Nanobody mutations against an Altarchaeum HMA domain-containing protein

The target was an HMA domain-containing protein from Altarchaeum, possibly just one domain of it. Its site was a largely hydrophobic patch of strands and loops, with an arginine alongside. Every structure and binding effect described here was predicted by computation, not measured.

Target sequence: MSGFEDLAKQYEKTVEILKSSQTKIDVVGEESVDGVVCYKVNVVPDAEKLKEQISKNSTVPGIETINVSSYTVYVDKATNFIKKEDANFDIDISVQGMKMKINRQMKFVYNGINKQIDIQLPEGAKNATPMTEVNQVYL

Starting nanobody, the binder, numbered sequentially along the chain: EVQLVESGGGVVQPGGSLRLSCVASRITVEDELMAWYRQTPGNQRDWLATIYPLDATKYADSVKGRFTVSRDNAKNTVYLQMNSLRPEDTALYYCRDVFNNYWGQGTLVTVSS

Computed backbone of the complex, before any changes:
Amino acid sequence: MSGFEDLAKQYEKTVEILKSSQTKIDVVGEESVDGVVCYKVNVVPDAEKLKEQISKNSTVPGIETINVSSYTVYVDKATNFIKKEDANFDIDISVQGMKMKINRQMKFVYNGINKQIDIQLPEGAKNATPMTEVNQVYL
Amino acid sequence: EVQLVESGGGVVQPGGSLRLSCVASRITVEDELMAWYRQTPGNQRDWLATIYPLDATKYADSVKGRFTVSRDNAKNTVYLQMNSLRPEDTALYYCRDVFNNYWGQGTLVTVSS
Repeated sequence: MSGFEDLAKQYEKTVEILKSSQTKIDVVGEESVDGVVCYKVNVVPDAEKLKEQISKNSTVPGIETINVSSYTVYVDKATNFIKKEDANFDIDISVQGMKMKINRQMKFVYNGINKQIDIQLPEGAKNATPMTEVNQVYL
Repeated sequence: EVQLVESGGGVVQPGGSLRLSCVASRITVEDELMAWYRQTPGNQRDWLATIYPLDATKYADSVKGRFTVSRDNAKNTVYLQMNSLRPEDTALYYCRDVFNNYWGQGTLVTVSS
């Protein structure tokens, strides 16, 4: 089974988060990812949008809170496509009267996905090139 | 690298039973949200069941009462017991580590009269 379709869906979810007016974005530097020079972007995601995305599939029912301890997105400096994301979450779940806390790291590396993001950069990052939406070829 | 390997698929008559296994490496299934899905040609993968840490479970309405998810922590294995199988249960069945988003390669179940 191709993992490309699943990565494309995740990319779209990430773009949806980054476009939310409640998401805070801070470009903190540059870093090479697999030989590609990227903006390193710290993200404080829209908590309600993120909870909706995680809960959308019934495979994660019972989510009470999501605490994001870190969320970093790497944006290819030449193309403004997302190259990588790395996030750490603490998720509180209550199912069948049982309460549990789950800590997870999620990492995605994107290759062959040609979809730019349109983000509003914070004041401290106004030198970063804004991304624009372009039509994409998907497999 | 996490690997999930499903097994136990096969051909069975309607009304029959199968137990699928999902053996995991490089994760501890006891600590993970583990789920089963199935897929027919041309369709999206359908969620069937999830087992949580502390053995809480949840099922899709289509399989509730017929399928049971469980795990054996000593064998690092998640099971799907499928009873009262129907022709519409014919599909490729996948195990998933939900939050880490790892998928197995699937095991084929065919239910035919």

At the start, the binder's CDR2 lay against the target's Ile93, Val95, Met98, Met100 and Ile102, while CDR1 and CDR3 both reached the target's Arg104. Each mutant was made from the best design so far and compared with it.

What changing proline 53 to tyrosine did, basically, was sharply reduce predicted binding. Pro53, in CDR2, had rested against the target's Ile102. The mutant had no reliable pose, so contacts could not explain the loss, though a hydroxyl may have been unwelcome among hydrophobic side chains.

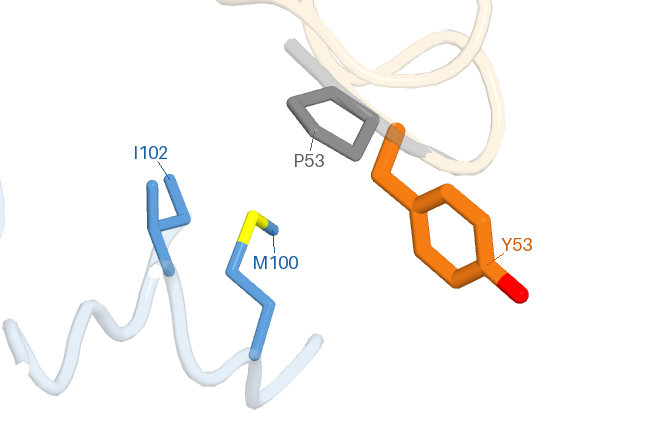
Proline 53 to tyrosine, overlaid on the earlier pose near Met100 and Ile102, with the old side chain gray, the new one orange and target residues blue. Throughout, dashed lines are the polar contacts of just the one model drawn; the discussion ignores those that don't recur across predictions.

The alanine 56 to isoleucine mutant was expected to show weaker binding than the best design so far. Ala56, also in CDR2, had touched the target's Val95, but the mutant could not be placed with confidence. Isoleucine branches right next to the backbone, which may have fitted this loop poorly.

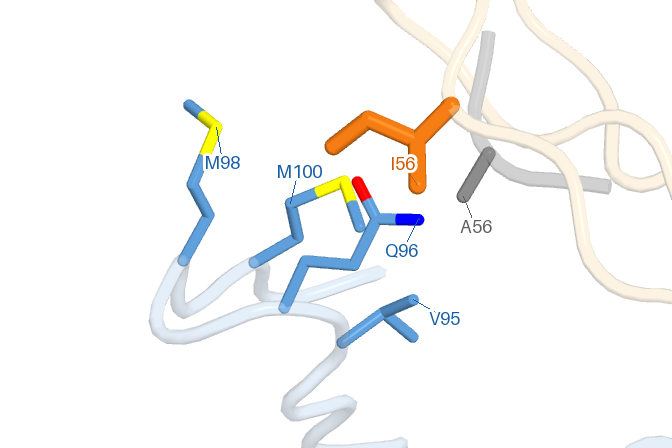
Alanine 56 to isoleucine, with the target's Val95, Gln96, Met98 and Met100.

Carrying alanine 56 to leucine, the binder was predicted to attach more firmly. Leu56 kept the contact with the target's Val95 and extended to Gln96 and Met98. Leucine branches one carbon farther out than isoleucine, which probably let it cover this surface without crowding the loop. Elsewhere, the binder's Thr50 gained the target's Val60 and its Phe99 gained Ile63, while its Pro53 left Ile102. Leu56 was carried forward.

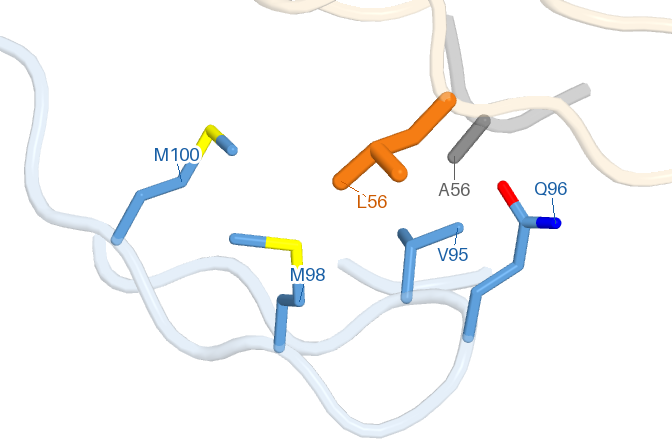
Alanine 56 to leucine, with the target's Val95, Gln96, Met98 and Met100.

When phenylalanine 99 was changed to tyrosine, predicted binding went down steeply. Phe99, in CDR3, had nestled among the target's Ile63, Ile91, Ile102 and Arg104, and the mutant gave no dependable pose. The only addition was a hydroxyl, which suggested that this mostly hydrophobic pocket lacked either room or a hydrogen-bonding partner for it.

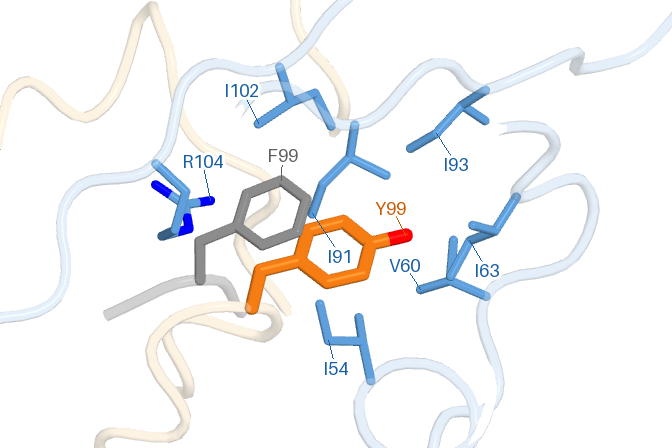
Phenylalanine 99 to tyrosine, with target residues including Ile63, Ile91, Ile102 and Arg104.

Together, lysine 58 to tyrosine and valine 98 to phenylalanine reduced predicted binding. In CDR2, Tyr58 kept lysine's contact with the target's Pro61 and added Val95. In CDR3, Phe98 kept valine's contact with Val60 and added Ile63. However, the pose shifted. The binder's Leu33 traded Ile93 for Val60, its Pro53 regained Ile102, and its Leu56 and Phe99 lost Gln96 and Ile63, respectively. The new rings may have displaced useful packing, but neither could be blamed alone.

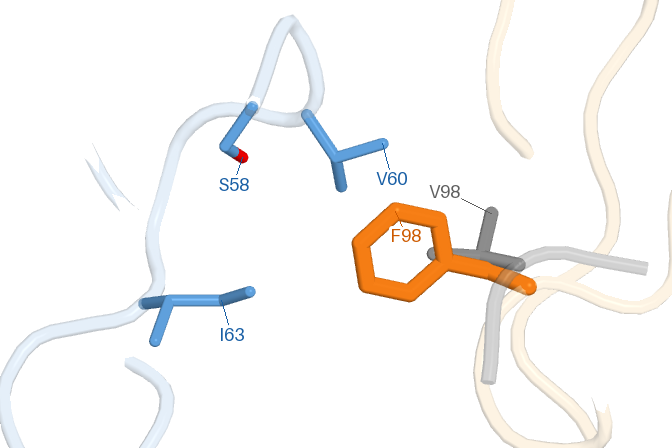
Valine 98 to phenylalanine, with the target's Ser58, Val60 and Ile63.

The proline 53 to phenylalanine mutant was expected to bind more strongly than the best design so far. Pro53 had by then been touching the target's Met100, whereas Phe53 lay against Ile93 and Ile102. The binder's Leu33 also reached Ile63, and its Arg96 hydrogen-bonded to the backbone of the target's Asn57. A nonpolar ring seemed to suit these isoleucines. Tyrosine's poor showing might therefore have reflected its hydroxyl, although it had been tried before Leu56 was present. Phe53 was kept.

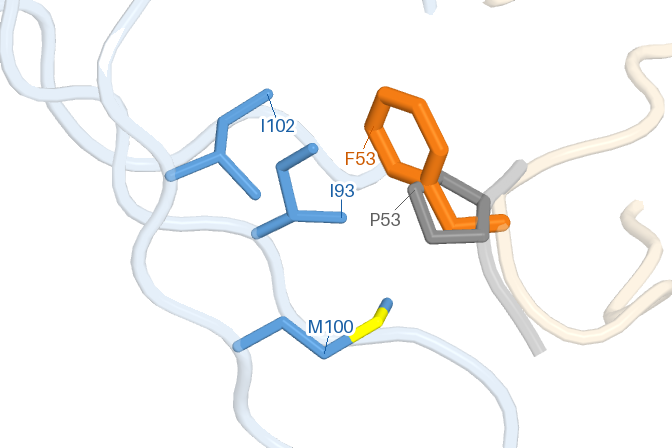
Proline 53 to phenylalanine, with the target's Ile93, Met100 and Ile102.

With phenylalanine 53 to lysine and leucine 56 to phenylalanine, the binder was predicted to attach far less firmly. Phe53 had covered the target's Ile93 and Ile102, and Leu56 its Val95, Gln96, Met98 and Met100. No trustworthy pose emerged for the mutant. A charge on the hydrophobic patch or a rigid ring at 56 could each have been costly, and the two effects could not be separated.

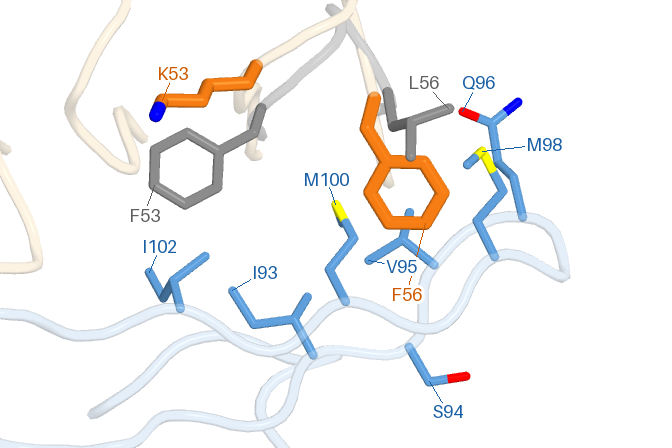
Phenylalanine 53 to lysine and leucine 56 to phenylalanine, overlaid on the earlier pose near the target's Ile93, Val95, Met98 and Ile102.

When asparagine 101 became isoleucine, predicted binding went up. Asn101, in CDR3, had only grazed the target's Asn57. Ile101 settled against Asp6, Leu7 and Gln10 on a target helix and Phe108 on a strand, probably burying nonpolar surface that asparagine had left unused. The binder's Asp31 gained a backbone hydrogen bond with Arg104, and its framework Tyr37 met the target's Ser58 and hydrogen-bonded to that backbone. Contacts from the binder's Leu33, Phe53 and Leu56 to Ile63, Ile93 and Met100, respectively, were lost. Ile101 was carried forward.

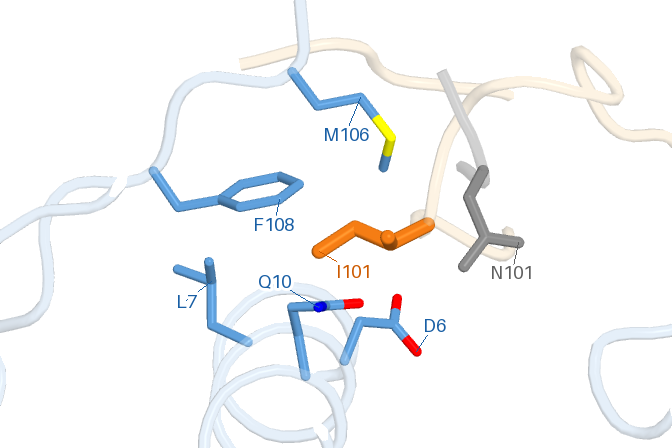
Asparagine 101 to isoleucine, with the old binder overlaid on the new pose near the target's Asp6, Leu7, Gln10 and Phe108.

Changing threonine 28 to aspartate basically left predicted binding as it was. Neither side chain at this CDR1 position made lasting contact with the target, so the new charge presumably had nothing to act on. Thr28 stayed.

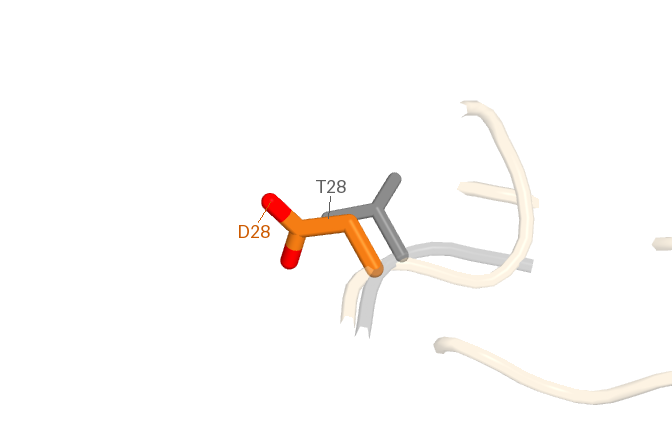
Threonine 28 to aspartate, with no target residue near enough to draw.

The threonine 50 to glycine mutant was expected to bind much more weakly than the best design so far. Thr50, in CDR2, had leaned on the target's Val60, and the mutant's pose was uncertain. Removing the side chain probably left a gap and may also have loosened the binder's backbone.

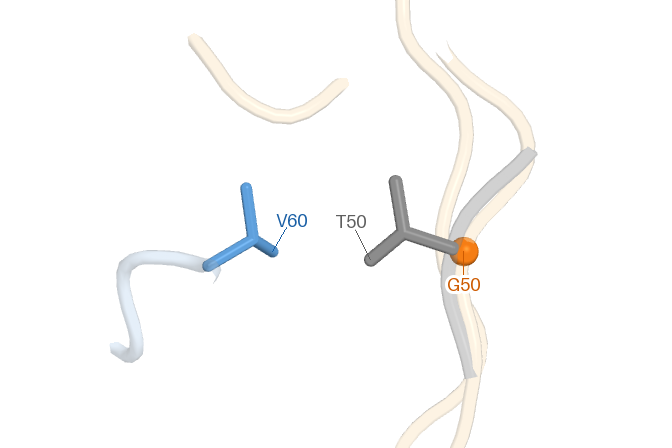
Threonine 50 to glycine, overlaid on the earlier pose beside the target's Val60.

Carrying threonine 50 to serine, the binder was predicted to attach much less firmly. Again there was no reliable pose. Serine retains threonine's hydroxyl but lacks its methyl group, so both mutants pointed to that methyl, whether it packed against the target's Val60 or supported the binder's own shape.

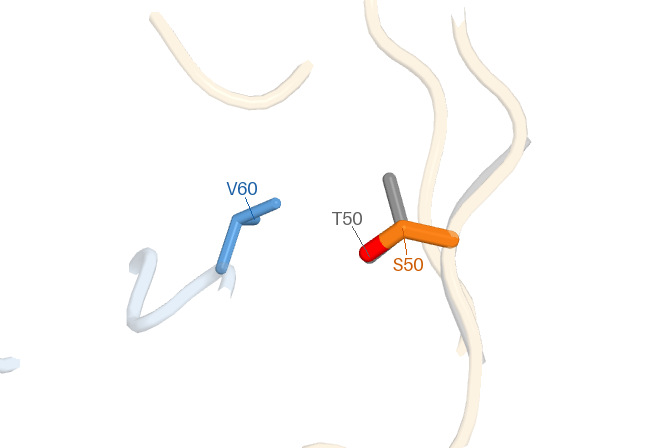
Threonine 50 to serine, beside the target's Val60.

When glutamate 32 was changed to glutamine, predicted binding fell a long way. Glu32, in CDR1, had formed a salt bridge with the target's Arg104, whereas Gln32 made only a hydrogen bond to it. The binder's Asp31 also lost its bond with Arg104, its Tyr37 lost packing against Ser58, and its Leu33 moved from Ile93 to Ile102. New contacts from the binder's Trp47 to Thr59 and Tyr52 to Val60 did not compensate. Since the two side chains are similar in size, the negative charge was probably what mattered.

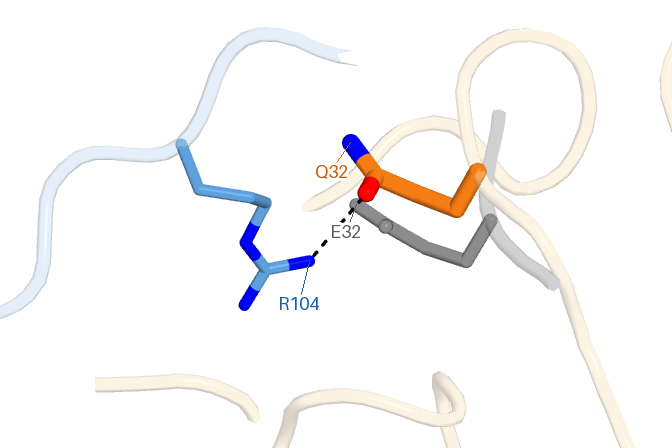
Glutamate 32 to glutamine, beside the target's Arg104.

What leucine 33 to phenylalanine and lysine 58 to methionine did together was boost predicted binding. In CDR1, Phe33 kept leucine's contact with the target's Ile93 and added Ile102. Met58 touched Pro61 and Val95, as Lys58 by then did, but brought no charge to those nonpolar residues. The binder's Phe53 left Ile102 and gained Met98, and its Arg96 hydrogen-bonded to the backbone of the target's Ser58. Either mutation could have supplied the gain, and both were kept.

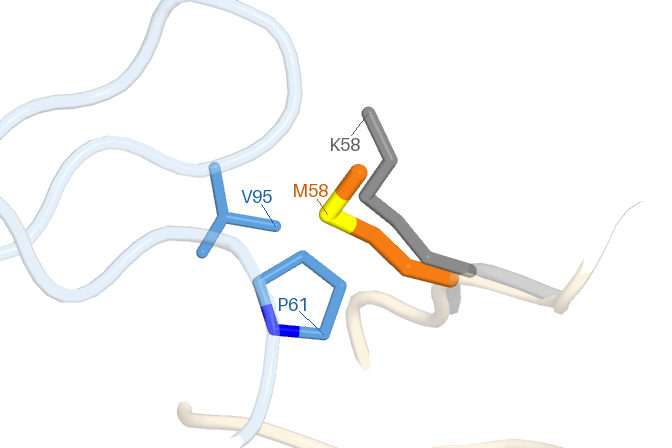
Lysine 58 to methionine, with the target's Pro61 and Val95.

The mutant combining glutamate 32 to glutamine with arginine 96 to glycine was expected to show far weaker binding than the best design so far. It gave up the side chains behind the salt bridge to the target's Arg104 and the hydrogen bond from CDR3 to the target's Ser58 backbone, and it had no convincing pose. Gln32 had already been very costly alone, so this said little about the binder's Arg96.

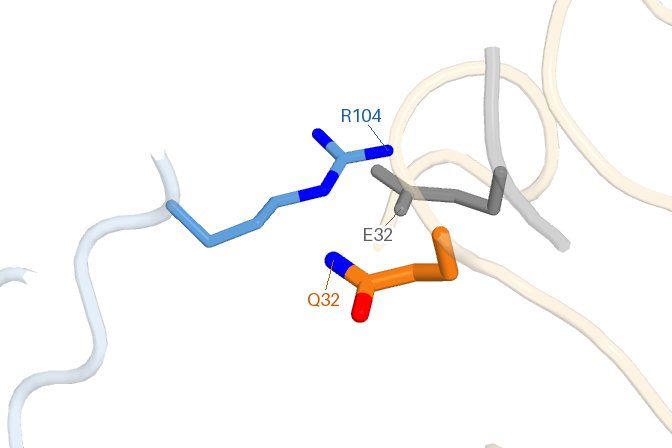
Glutamate 32 to glutamine, shown with the target's Arg104.

Carrying tyrosine 52 to phenylalanine, the binder was predicted to attach less firmly. Tyr52, in CDR2, had packed against the target's Val95 and hydrogen-bonded to the Pro61 backbone. Phe52 kept Val95 and added Ile93 but could not make that bond. The binder's Tyr37 and Arg96 also lost their bonds to the Ser58 backbone, and its Phe53 lost Met98. This hydroxyl had a partner, and probably helped hold the target's loop against the binder.

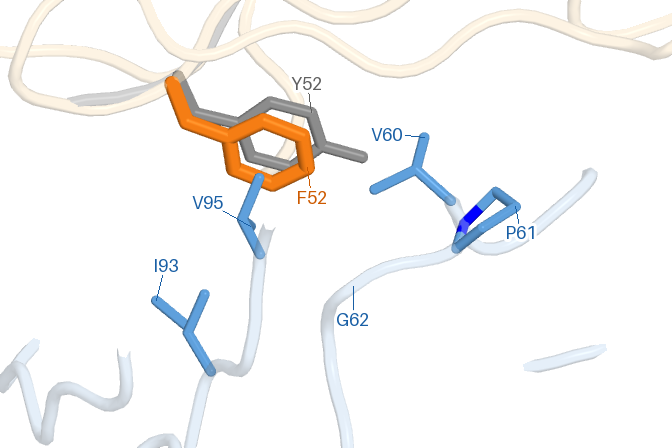
Tyrosine 52 to phenylalanine, with target residues including Pro61, Ile93 and Val95.

When leucine 56 was changed to alanine and isoleucine 101 to asparagine, predicted binding dropped sharply. Ala56 kept only the target's Val95, losing Gln96 and Met98. Asn101 merely brushed Asp6 and Asn57, where isoleucine had packed against the helix and Phe108. The binder's Tyr37 also lost the target's Ser58, and its Trp47 lost Val60. This double reversal agreed with the earlier predicted gain from each single mutation.

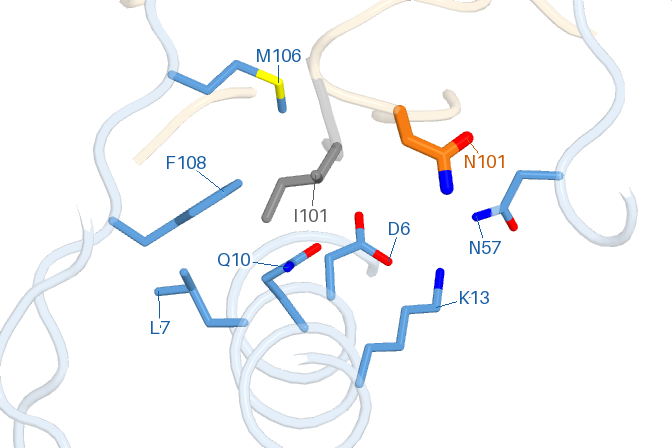
Isoleucine 101 to asparagine, with target residues including Asp6, Leu7, Gln10, Asn57 and Phe108.

The best design overall carried Phe33, Phe53, Leu56, Met58 and Ile101. It was predicted to bind far better than the starting nanobody, with a confidently modelled interface.

Final sequence: EVQLVESGGGVVQPGGSLRLSCVASRITVEDEFMAWYRQTPGNQRDWLATIYFLDLTMYADSVKGRFTVSRDNAKNTVYLQMNSLRPEDTALYYCRDVFNIYWGQGTLVTVSS

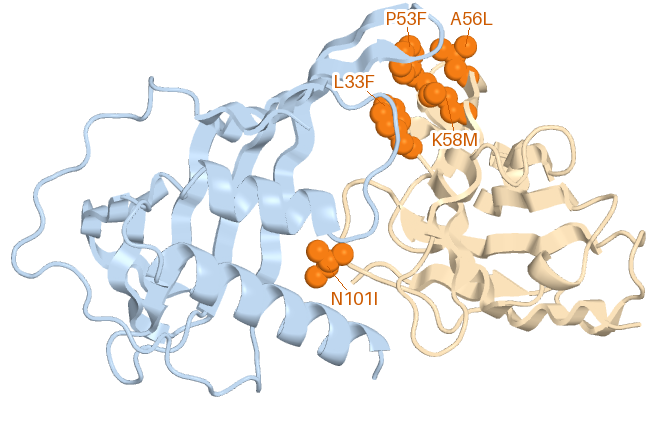
The whole final complex, with the target pale blue, the binder pale orange and the side chains that differ from the start as orange spheres.

For this target, the predictions favored nonpolar side chains of the right shape. Phenylalanine at binder position 53 and leucine at 56 covered the patch around the target's Val95 and Met98, phenylalanine at 99 occupied the pocket by Ile63 and Ile91, and isoleucine at 101 reached Leu7 and Phe108. Phenylalanine at 33 and methionine at 58 were favored as a pair. The predictions also favored keeping glutamate at 32 for the target's Arg104, tyrosine at 52 for its Pro61 backbone, and threonine at 50 beside its Val60.

They disfavored tyrosine at 53 or 99, isoleucine at 56, smaller residues at 50, and losing the charge at 32 or the hydroxyl at 52. Tyr58 with Phe98, and Lys53 with Phe56, were disfavored as combinations. In general, the predictions favored hydrophobic packing across the site, with polar groups kept where the target offered them a partner.